# Mutations in a nanobody against thiamine biosynthesis protein S

The target was thiamine biosynthesis protein S from Rhodophyta.

Target sequence: MNYLYLKIAGMNISCKTESKKISVEINGESFNCVSPISLYSLLEYLDFNISTVIIEHNATIISHENLYFVELKNNDKVEVVTIVGGG

Starting nanobody, numbered sequentially along the chain: EVQLVESGGGLVQPGGSLTLSCAASGFTLEYSRSAWYRQAPGKKRELVAGINYDGSKDYADSVKGRFTISRDNAKNSVYLQMNSLRAEDTAVYYCAAKDPSTDDSDGDIYWGQGTLVTVSS

Structure prediction before any mutation:
């Protein structure tokens, strides 16, 4: 009997510890990454300046402090829009 | 009822170390993403370190190599080991975690009350 099986069976949720490949669309372009990955981590990897943008995840605006808690899933759609200040 | 309770803050000299603790009740941290944030006076609250349910970790650039996040599933607690502390690390530190049963909601993040860390000679 596998101890990992008992841990999975005891969780009562669909959360898995296994890595998997996912595709995330950012501003219309697809990016391949390995789940689990947060929206914060993907945007940092892609070198976005988070302080200067508005971020939508699946049509929901995500505040900057909450980006770490957005778990990316396969086929997620992200829009990153530059904040333009009035002069 | 969900609670996150931080402890371990205090006054420390530059170059010193502190360990912050966050004890969770009302849900299980093992199955959630959790993080430490900090807020200095006059600044927005910022991510310091995070740990995912699979154990993967993220750190703000300003703390990489100095701070370490960890989780003890048996104690349902997450920790922040802070080494080589600097004056700019002075802030209220908050523990935060997301309920694992709510994958898609921005509003399901739980926050502790915060613990003050002051780095001063």
């Amino acid at each position: 009997m596998n101890y990992l099986y008992l841990k999975i069976a005891g969780m009562n949720i669909s959360c898995k510890t296994e890595s998997k490949k996912i595709s995330v669309e950012i501003n219309g372009e697809s990016f391949n990454c390995v789940s689990p990955i947060s929206l914060y981590s993907l945007l940092e990897y892609l070198d976005f300046n988070i302080s200067t943008v508005i971020i939508e995840h699946n049509a929901t605006i995500i505040s900057h402090e909450n980006l770490y808690f957005v778990e990316l899933k396969n086929n997620d759609k992200v829009e990153v829009v530059t904040i333009v200040g009035g002069g | 009822e969900v609670q996150l309770v931080e402890s371990g803050g205090g006054l420390v000299q530059p170059g010193g170390s502190l360990t912050l603790s966050c004890a969770a009740s009302g849900f299980t941290l093992e199955y959630s993403r959790s993080a430490w944030y900090r807020q200095a006076p006059g600044k927005k609250r910022e991510l310091v370190a995070g740990i995912n349910y699979d154990g993967s970790k993220d750190y703000a650039d300003s703390v990489k190599g100095r701070f370490t996040i960890s989780r003890d599933n048996a104690k349902n607690s997450v920790y922040l080991q802070m080494n080589s502390l600097r004056a700019e690390d002075t802030a209220v530190y908050y523990c935060a975690a997301k309920d694992p049963s709510t994958d898609d909601s921005d509003g399901d993040i739980y926050w502790g009350q915060g613990t003050l860390v002051t780095v001063s000679s």

All structures and binding changes described here were computed predictions, not experimental observations.

## Valine in place of Ser34, methionine in place of Pro100

For the binder in complex with the target, this pair of mutations was predicted to enhance affinity over the starting design. In CDR3, Pro100 had made no lasting contact, whereas methionine lay against the target's Glu71. Position 34, in CDR1, only grazed target Tyr68 and Phe69 with either side chain, and binder Arg33 lost contact with target Ser38.

Methionine's longer reach was a plausible source of the gain, although the mutations were not tested separately. This candidate became the running best.

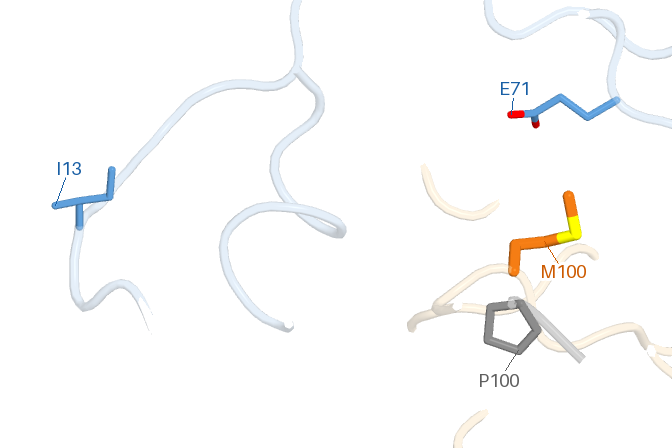
Methionine in place of Pro100 near target Ile13 and Glu71, with the old side chain gray, the new one orange and target residues blue. Each close-up shows one of several predicted models, with close polar atoms joined by dashes; the text follows the consensus of the predictions, so the two can differ.

## Serine in place of Val34, asparagine in place of Asp54

With these mutations introduced, binding was expected to improve. In CDR2, Asp54 had only brushed target Pro36, while asparagine packed against it, perhaps because a neutral amide is easier than a charge to bury beside a nonpolar ring. The restored Ser34 stayed at the margin of the interface, and binder Arg33 regained its contact with target Ser38.

The candidate became the running best, carrying Asn54 and Met100 forward.

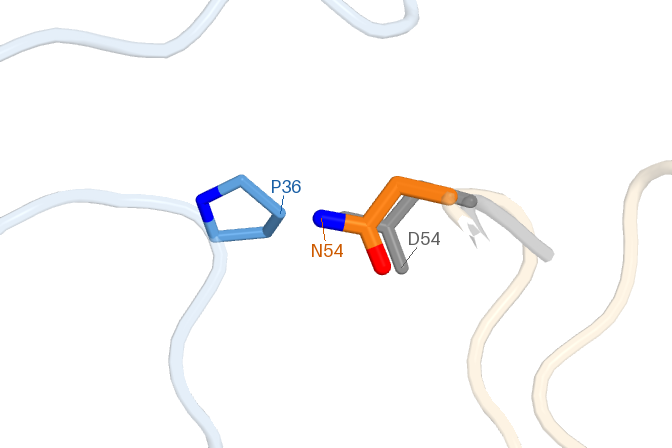
Asparagine in place of Asp54, with target Pro36.

## Phenylalanine in place of Gly50

This variant was predicted to bind far less tightly than the running best. Gly50, in CDR2, had lain just within reach of target Tyr68, and with phenylalanine the complex could not be modelled reliably. Glycine has no side chain, so a large ring probably intruded on space that the target's tyrosine needed.

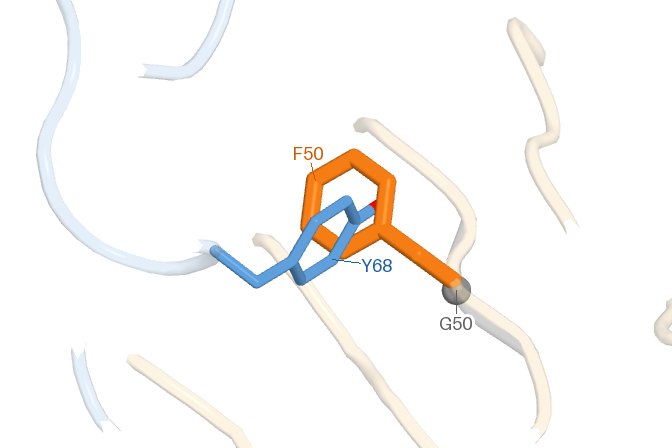
Phenylalanine in place of Gly50, laid onto the earlier design's pose, with target Tyr68.

## Lysine in place of Arg33, threonine in place of Ile109

Carrying these mutations, the binder was predicted to attach much less firmly. In CDR1, lysine kept arginine's salt bridge to target Glu71 and its contacts with Tyr68 and Phe69, but no longer reached Ser38. In CDR3, threonine kept isoleucine's contact with target Phe69 but lost Asn66.

The binder also shifted: its Tyr53 left target Pro36, and its Asp58 hydrogen-bonded to target Tyr68 instead of Ser41. Losing either arginine's broad guanidinium group or isoleucine's nonpolar bulk could have loosened the fit.

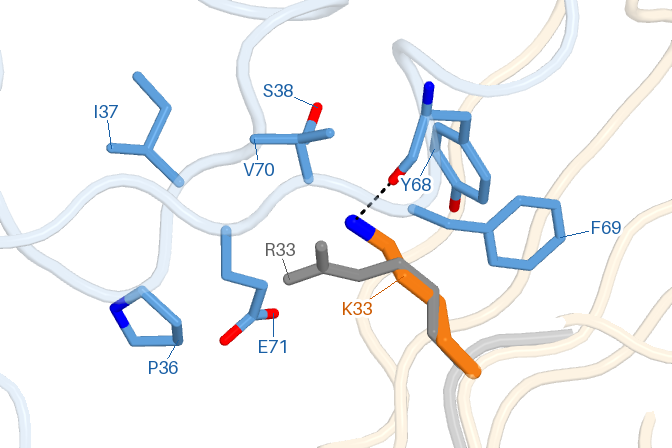
Lysine in place of Arg33, with target residues including Ser38, Tyr68, Phe69 and Glu71.

## Serine in place of Thr102

The computed effect of this CDR3 mutation on binding was neutral. Threonine had made only glancing contact with target Asn2, and serine had no consistent partner, so the missing methyl group apparently contributed little. The running best kept Thr102.

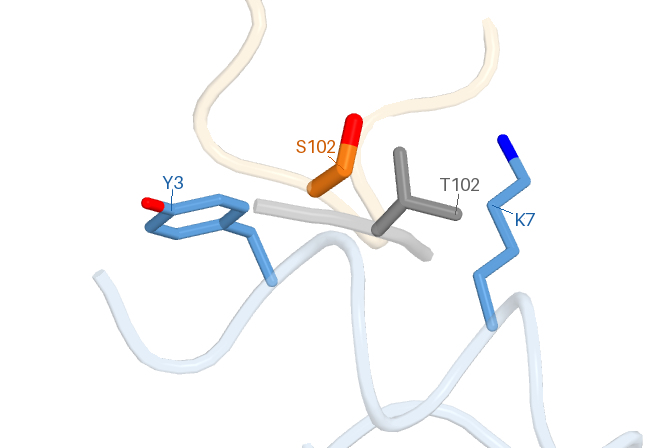
Serine in place of Thr102, with the old binder laid onto the new pose and target Tyr3 and Lys7 drawn.

## Glycine in place of Ala96, threonine in place of Ser105

In the modelled complex, these two CDR3 mutations reduced affinity. Ala96 had rested its methyl group on target Phe69, which glycine scarcely reached, and threonine lost serine's faint contact with target Lys73. Binder Trp111 moved into contact with the target's Phe69, but binder Arg33 lost its hydrogen bond to the backbone of target Tyr68. A small cavity or a more flexible backbone at position 96 may have been responsible, though threonine could not be excluded.

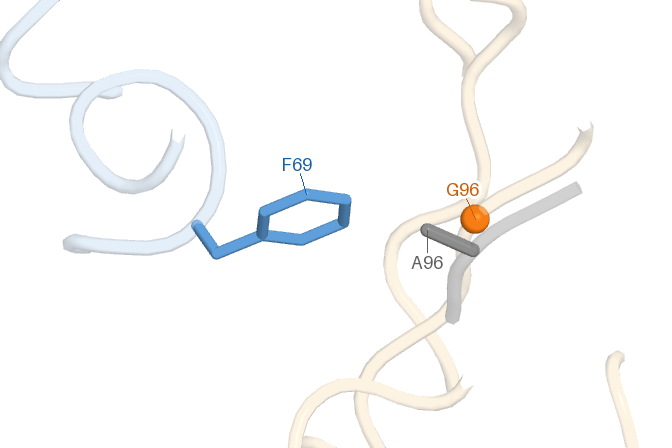
Glycine in place of Ala96, with target Phe69.

## Phenylalanine in place of Tyr31, arginine in place of Tyr53

With this pair introduced, binding was expected to weaken greatly. Tyr53, in CDR2, had packed against target Lys16, Pro36 and Glu71 and hydrogen-bonded to that glutamate. Arginine offered only a salt bridge to Glu71. In CDR1, phenylalanine lost the contact Tyr31 had made with target Leu4. The new charge pair apparently could not make up for the aromatic packing lost across the two positions.

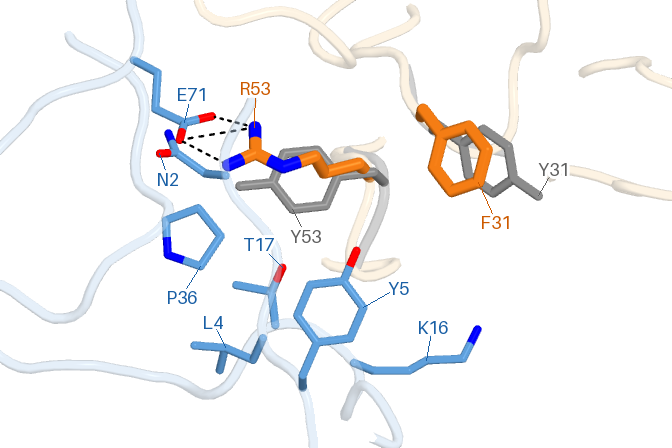
Arginine in place of Tyr53 and phenylalanine in place of Tyr31, with target residues including Leu4, Lys16, Pro36 and Glu71.

## Tryptophan in place of Ala97

This candidate was computed to bind less tightly than the running best. Both residues at this CDR3 position only skimmed target Phe69, so the large indole added no useful contact. The binder shifted on the target, which suggested that accommodating the extra bulk disturbed the fit.

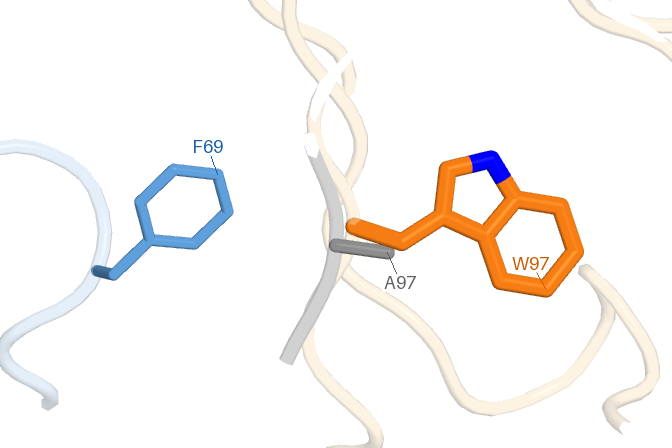
Tryptophan in place of Ala97, with target Phe69.

## Tyrosine in place of Ser101

With tyrosine at this CDR3 position, the binder was predicted to hold the target less firmly. Serine had lain against target Asn2, while tyrosine formed a backbone hydrogen bond to that residue and packed against target Leu4. These contacts looked no poorer and did not explain the loss.

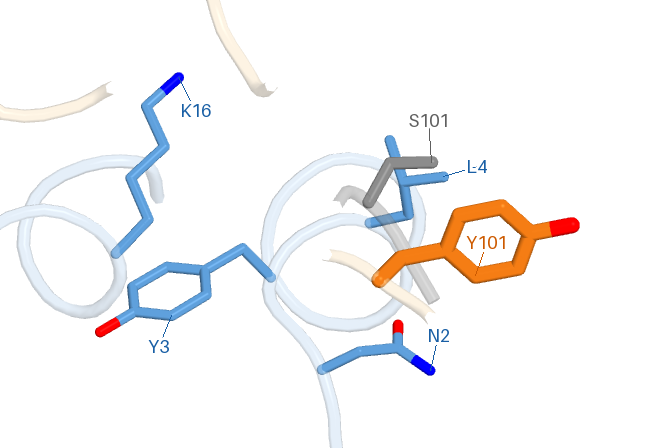
Tyrosine in place of Ser101, with target Asn2, Tyr3, Leu4 and Lys16.

## Glutamine in place of Tyr31, glycine in place of Asp58

The predicted effect of this pair on binding was detrimental. Asp58, in CDR2, had hydrogen-bonded to target Ser41 and packed against Tyr68, and binder Tyr31 had touched target Leu4. Neither replacement held a steady contact.

The binder moved, and its Arg33 lost target Ser38. Its Asp61 also drew away from the like-charged target Glu44, but any relief from repulsion seemed too small to offset the losses.

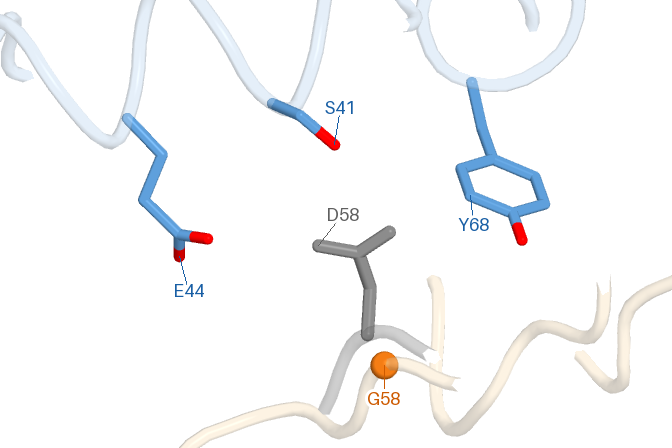
Glycine in place of Asp58, with target Ser41, Glu44 and Tyr68.

## Leucine in place of Ser101

For the modelled complex, this mutation was affinity-neutral. Leucine exchanged serine's contact with target Asn2 for one with Ala9. Binder Tyr31 and Tyr53 both reached target Ile13, and binder Met100 gained a backbone hydrogen bond to target Lys16. The added contacts brought no clear predicted benefit, and the running best kept Ser101.

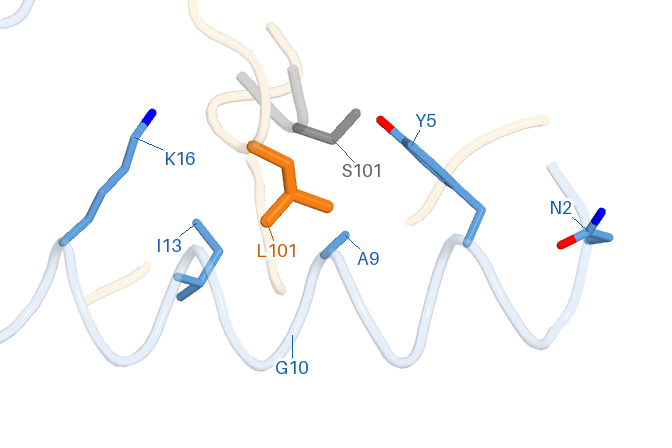
Leucine in place of Ser101, with target residues including Asn2, Ala9, Ile13 and Lys16.

## Phenylalanine in place of Tyr31, tyrosine in place of Ala35

Once these CDR1 mutations were introduced, predicted binding weakened sharply. Ala35 had sat against target Tyr68, and binder Tyr31 against target Leu4, but the candidate gave no trustworthy pose from which to read new contacts. Crowding of the target's Tyr68 by a much larger residue at position 35 was a reasonable inference. However, both candidates containing Phe31 fared very poorly, so the missing hydroxyl may also have mattered.

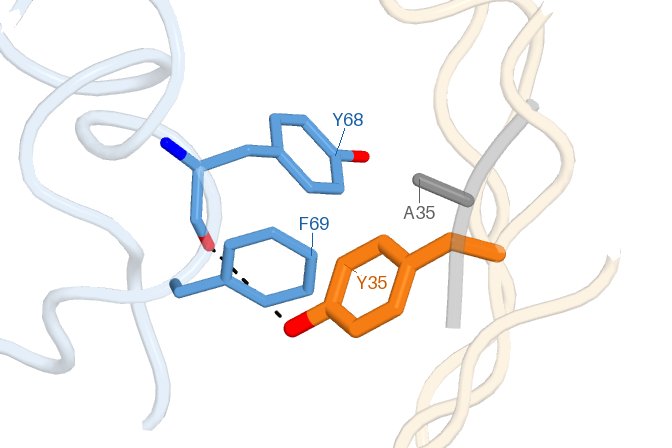
Tyrosine in place of Ala35, with target Tyr68 and Phe69.

## Tyrosine in place of Asn52, valine in place of Ile109

This variant was predicted to bind much less tightly than the running best. Asn52, in CDR2, had touched the target only lightly. Tyrosine packed against target Pro36, Ile37 and Tyr68 and hydrogen-bonded to Ser38 and Ser41. Meanwhile, binder Arg33 lost target Ser38, and valine kept target Phe69 but lost Asn66.

The earlier candidate with Thr109 had also lost Asn66 and fared much worse. This hinted that isoleucine's full length mattered, although position 109 was never changed alone.

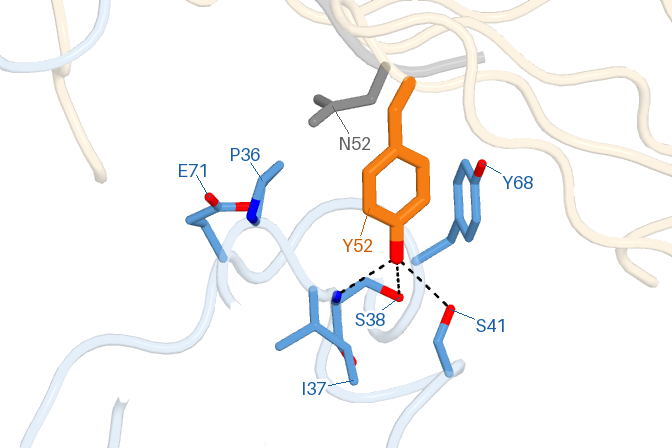
Tyrosine in place of Asn52, with target residues including Pro36, Ile37, Ser38, Ser41 and Tyr68.

## Arginine in place of Ser101, tyrosine in place of Thr102

Carrying both mutations, the binder was expected to attach about as firmly as the running best. The original CDR3 residues had contacted target Asn2, Thr102 only faintly, and neither replacement found a stable partner. The large side chains may have been tolerated because they faced solvent. They were not carried forward.

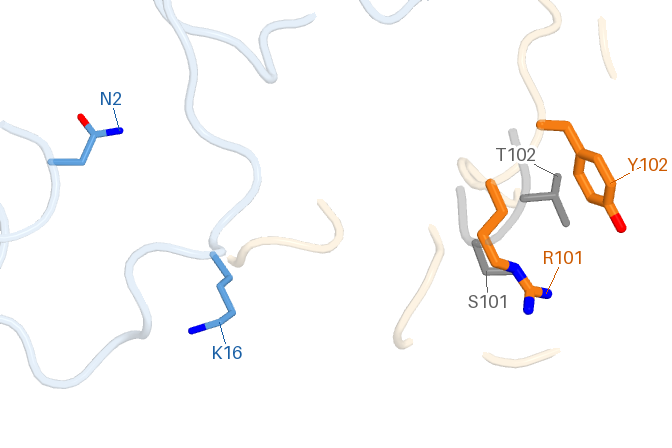
Arginine in place of Ser101 and tyrosine in place of Thr102, with target Asn2 and Lys16.

## Lysine in place of Met100

The modelled effect of this mutation on binding was unfavorable. Methionine had packed against target Glu71. Lysine, despite its complementary charge, formed no salt bridge or other persistent contact, and the binder shifted. The charged tip probably preferred water, whereas uncharged methionine could settle along the glutamate side chain.

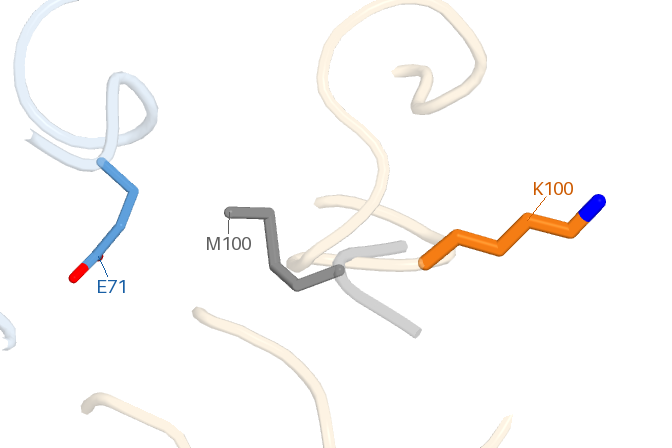
Lysine in place of Met100, with target Glu71.

## Aspartate in place of Ser105

In the predicted complex, this CDR3 mutation enhanced affinity. Serine had hardly reached target Lys73, while aspartate formed a salt bridge with it, the likely source of the gain. Binder Tyr31 also came to rest against Ala9, Gly10 and Ile13 in a target helix. This candidate became the running best, adding Asp105 to Asn54 and Met100.

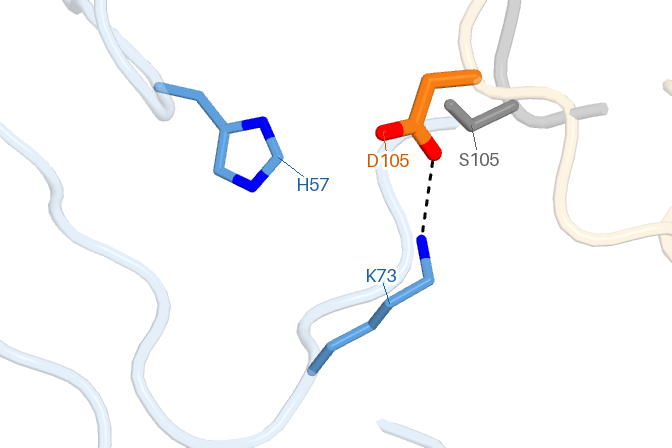
Aspartate in place of Ser105, with target His57 and Lys73.

## Glutamine in place of Met100, arginine in place of Ser101

With these mutations introduced, binding was predicted to weaken. Met100 had packed against target Glu71 and made a backbone hydrogen bond to Lys16, whereas glutamine only brushed Phe69 and Glu71. Ser101 had contacted target Ala9, Asn12 and Ile13, all of which arginine lost. Binder Tyr31 also came off that helix.

Arg101 had been tolerated in an earlier pair, so the more polar residue at position 100 was a plausible cause, but Ser101 now had different contacts to lose.

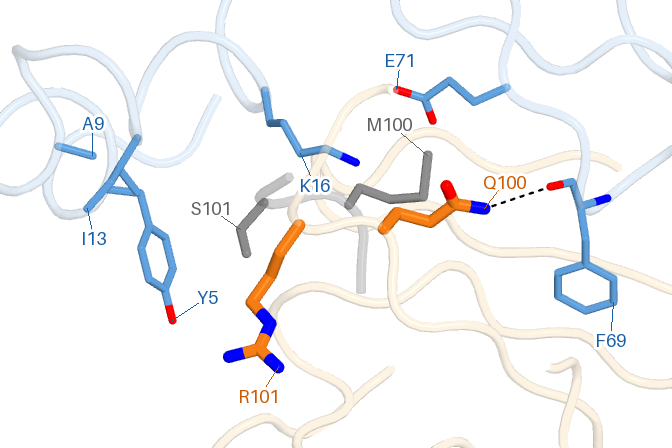
Glutamine in place of Met100 and arginine in place of Ser101, with target residues including Ala9, Ile13, Lys16 and Glu71.

## Leucine in place of Ile51

This CDR2 variant was computed to bind less tightly than the running best. Both residues hydrogen-bonded through their backbone to target Tyr68, and binder Asp103 gained a backbone hydrogen bond to target Lys73. The contacts did not account for the decline, though isoleucine's beta-branched shape may have supported the binder's strand better.

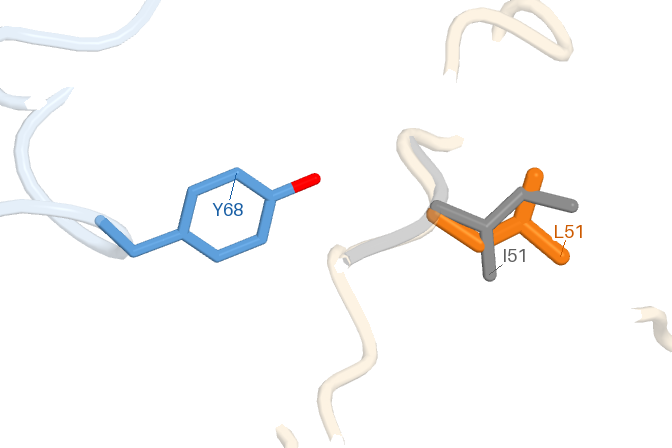
Leucine in place of Ile51, with target Tyr68.

## The overall best design

The best design carried asparagine in place of Asp54, methionine in place of Pro100 and aspartate in place of Ser105. It was predicted, with a confidently modelled interface, to bind far better than the starting nanobody.

Final sequence: EVQLVESGGGLVQPGGSLTLSCAASGFTLEYSRSAWYRQAPGKKRELVAGINYNGSKDYADSVKGRFTISRDNAKNSVYLQMNSLRAEDTAVYYCAAKDMSTDDDDGDIYWGQGTLVTVSS

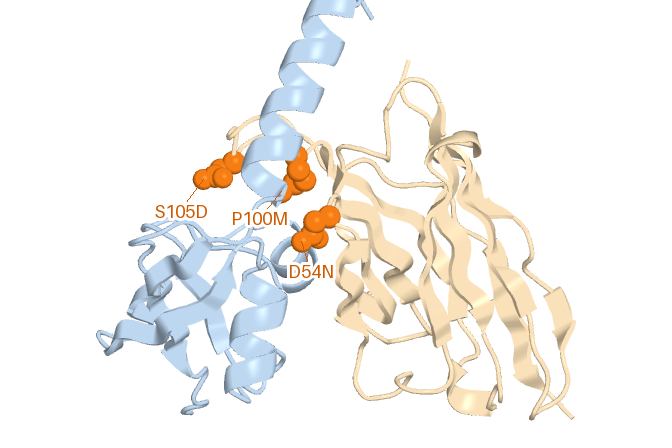
The whole final complex, with the target pale blue, the binder pale orange and side chains that differ from the start as orange spheres.

## What this target wanted from a binder

The predictions favored a close fit around target Tyr68 and Phe69, built from small binder residues at Ala35, Gly50 and Ala96 and larger ones at Arg33, Tyr37, Leu47 and Ile109. Polar contacts surrounded this core: binder Arg33 and Tyr53 engaged target Glu71, binder Arg45 paired with target Glu65, and binder Asp58 hydrogen-bonded to target Ser41.

Farther out, the favored binder placed neutral Asn54 against target Pro36, nonpolar Met100 along target Glu71, acidic Asp105 opposite target Lys73, and aromatic Tyr31 on the target helix around Ile13. Binder positions 101 and 102 accepted several side chains without gain, though tyrosine at 101 was unfavorable.

The predictions argued against bulk at binder positions 50 and 97, lysine at 100 and leucine at 51. Less certainly, because the mutations came in pairs, they disfavored large rings at 35 and 52, trimming Asp58, Ala96 or Ile109, and replacing Tyr31, Arg33 or Tyr53.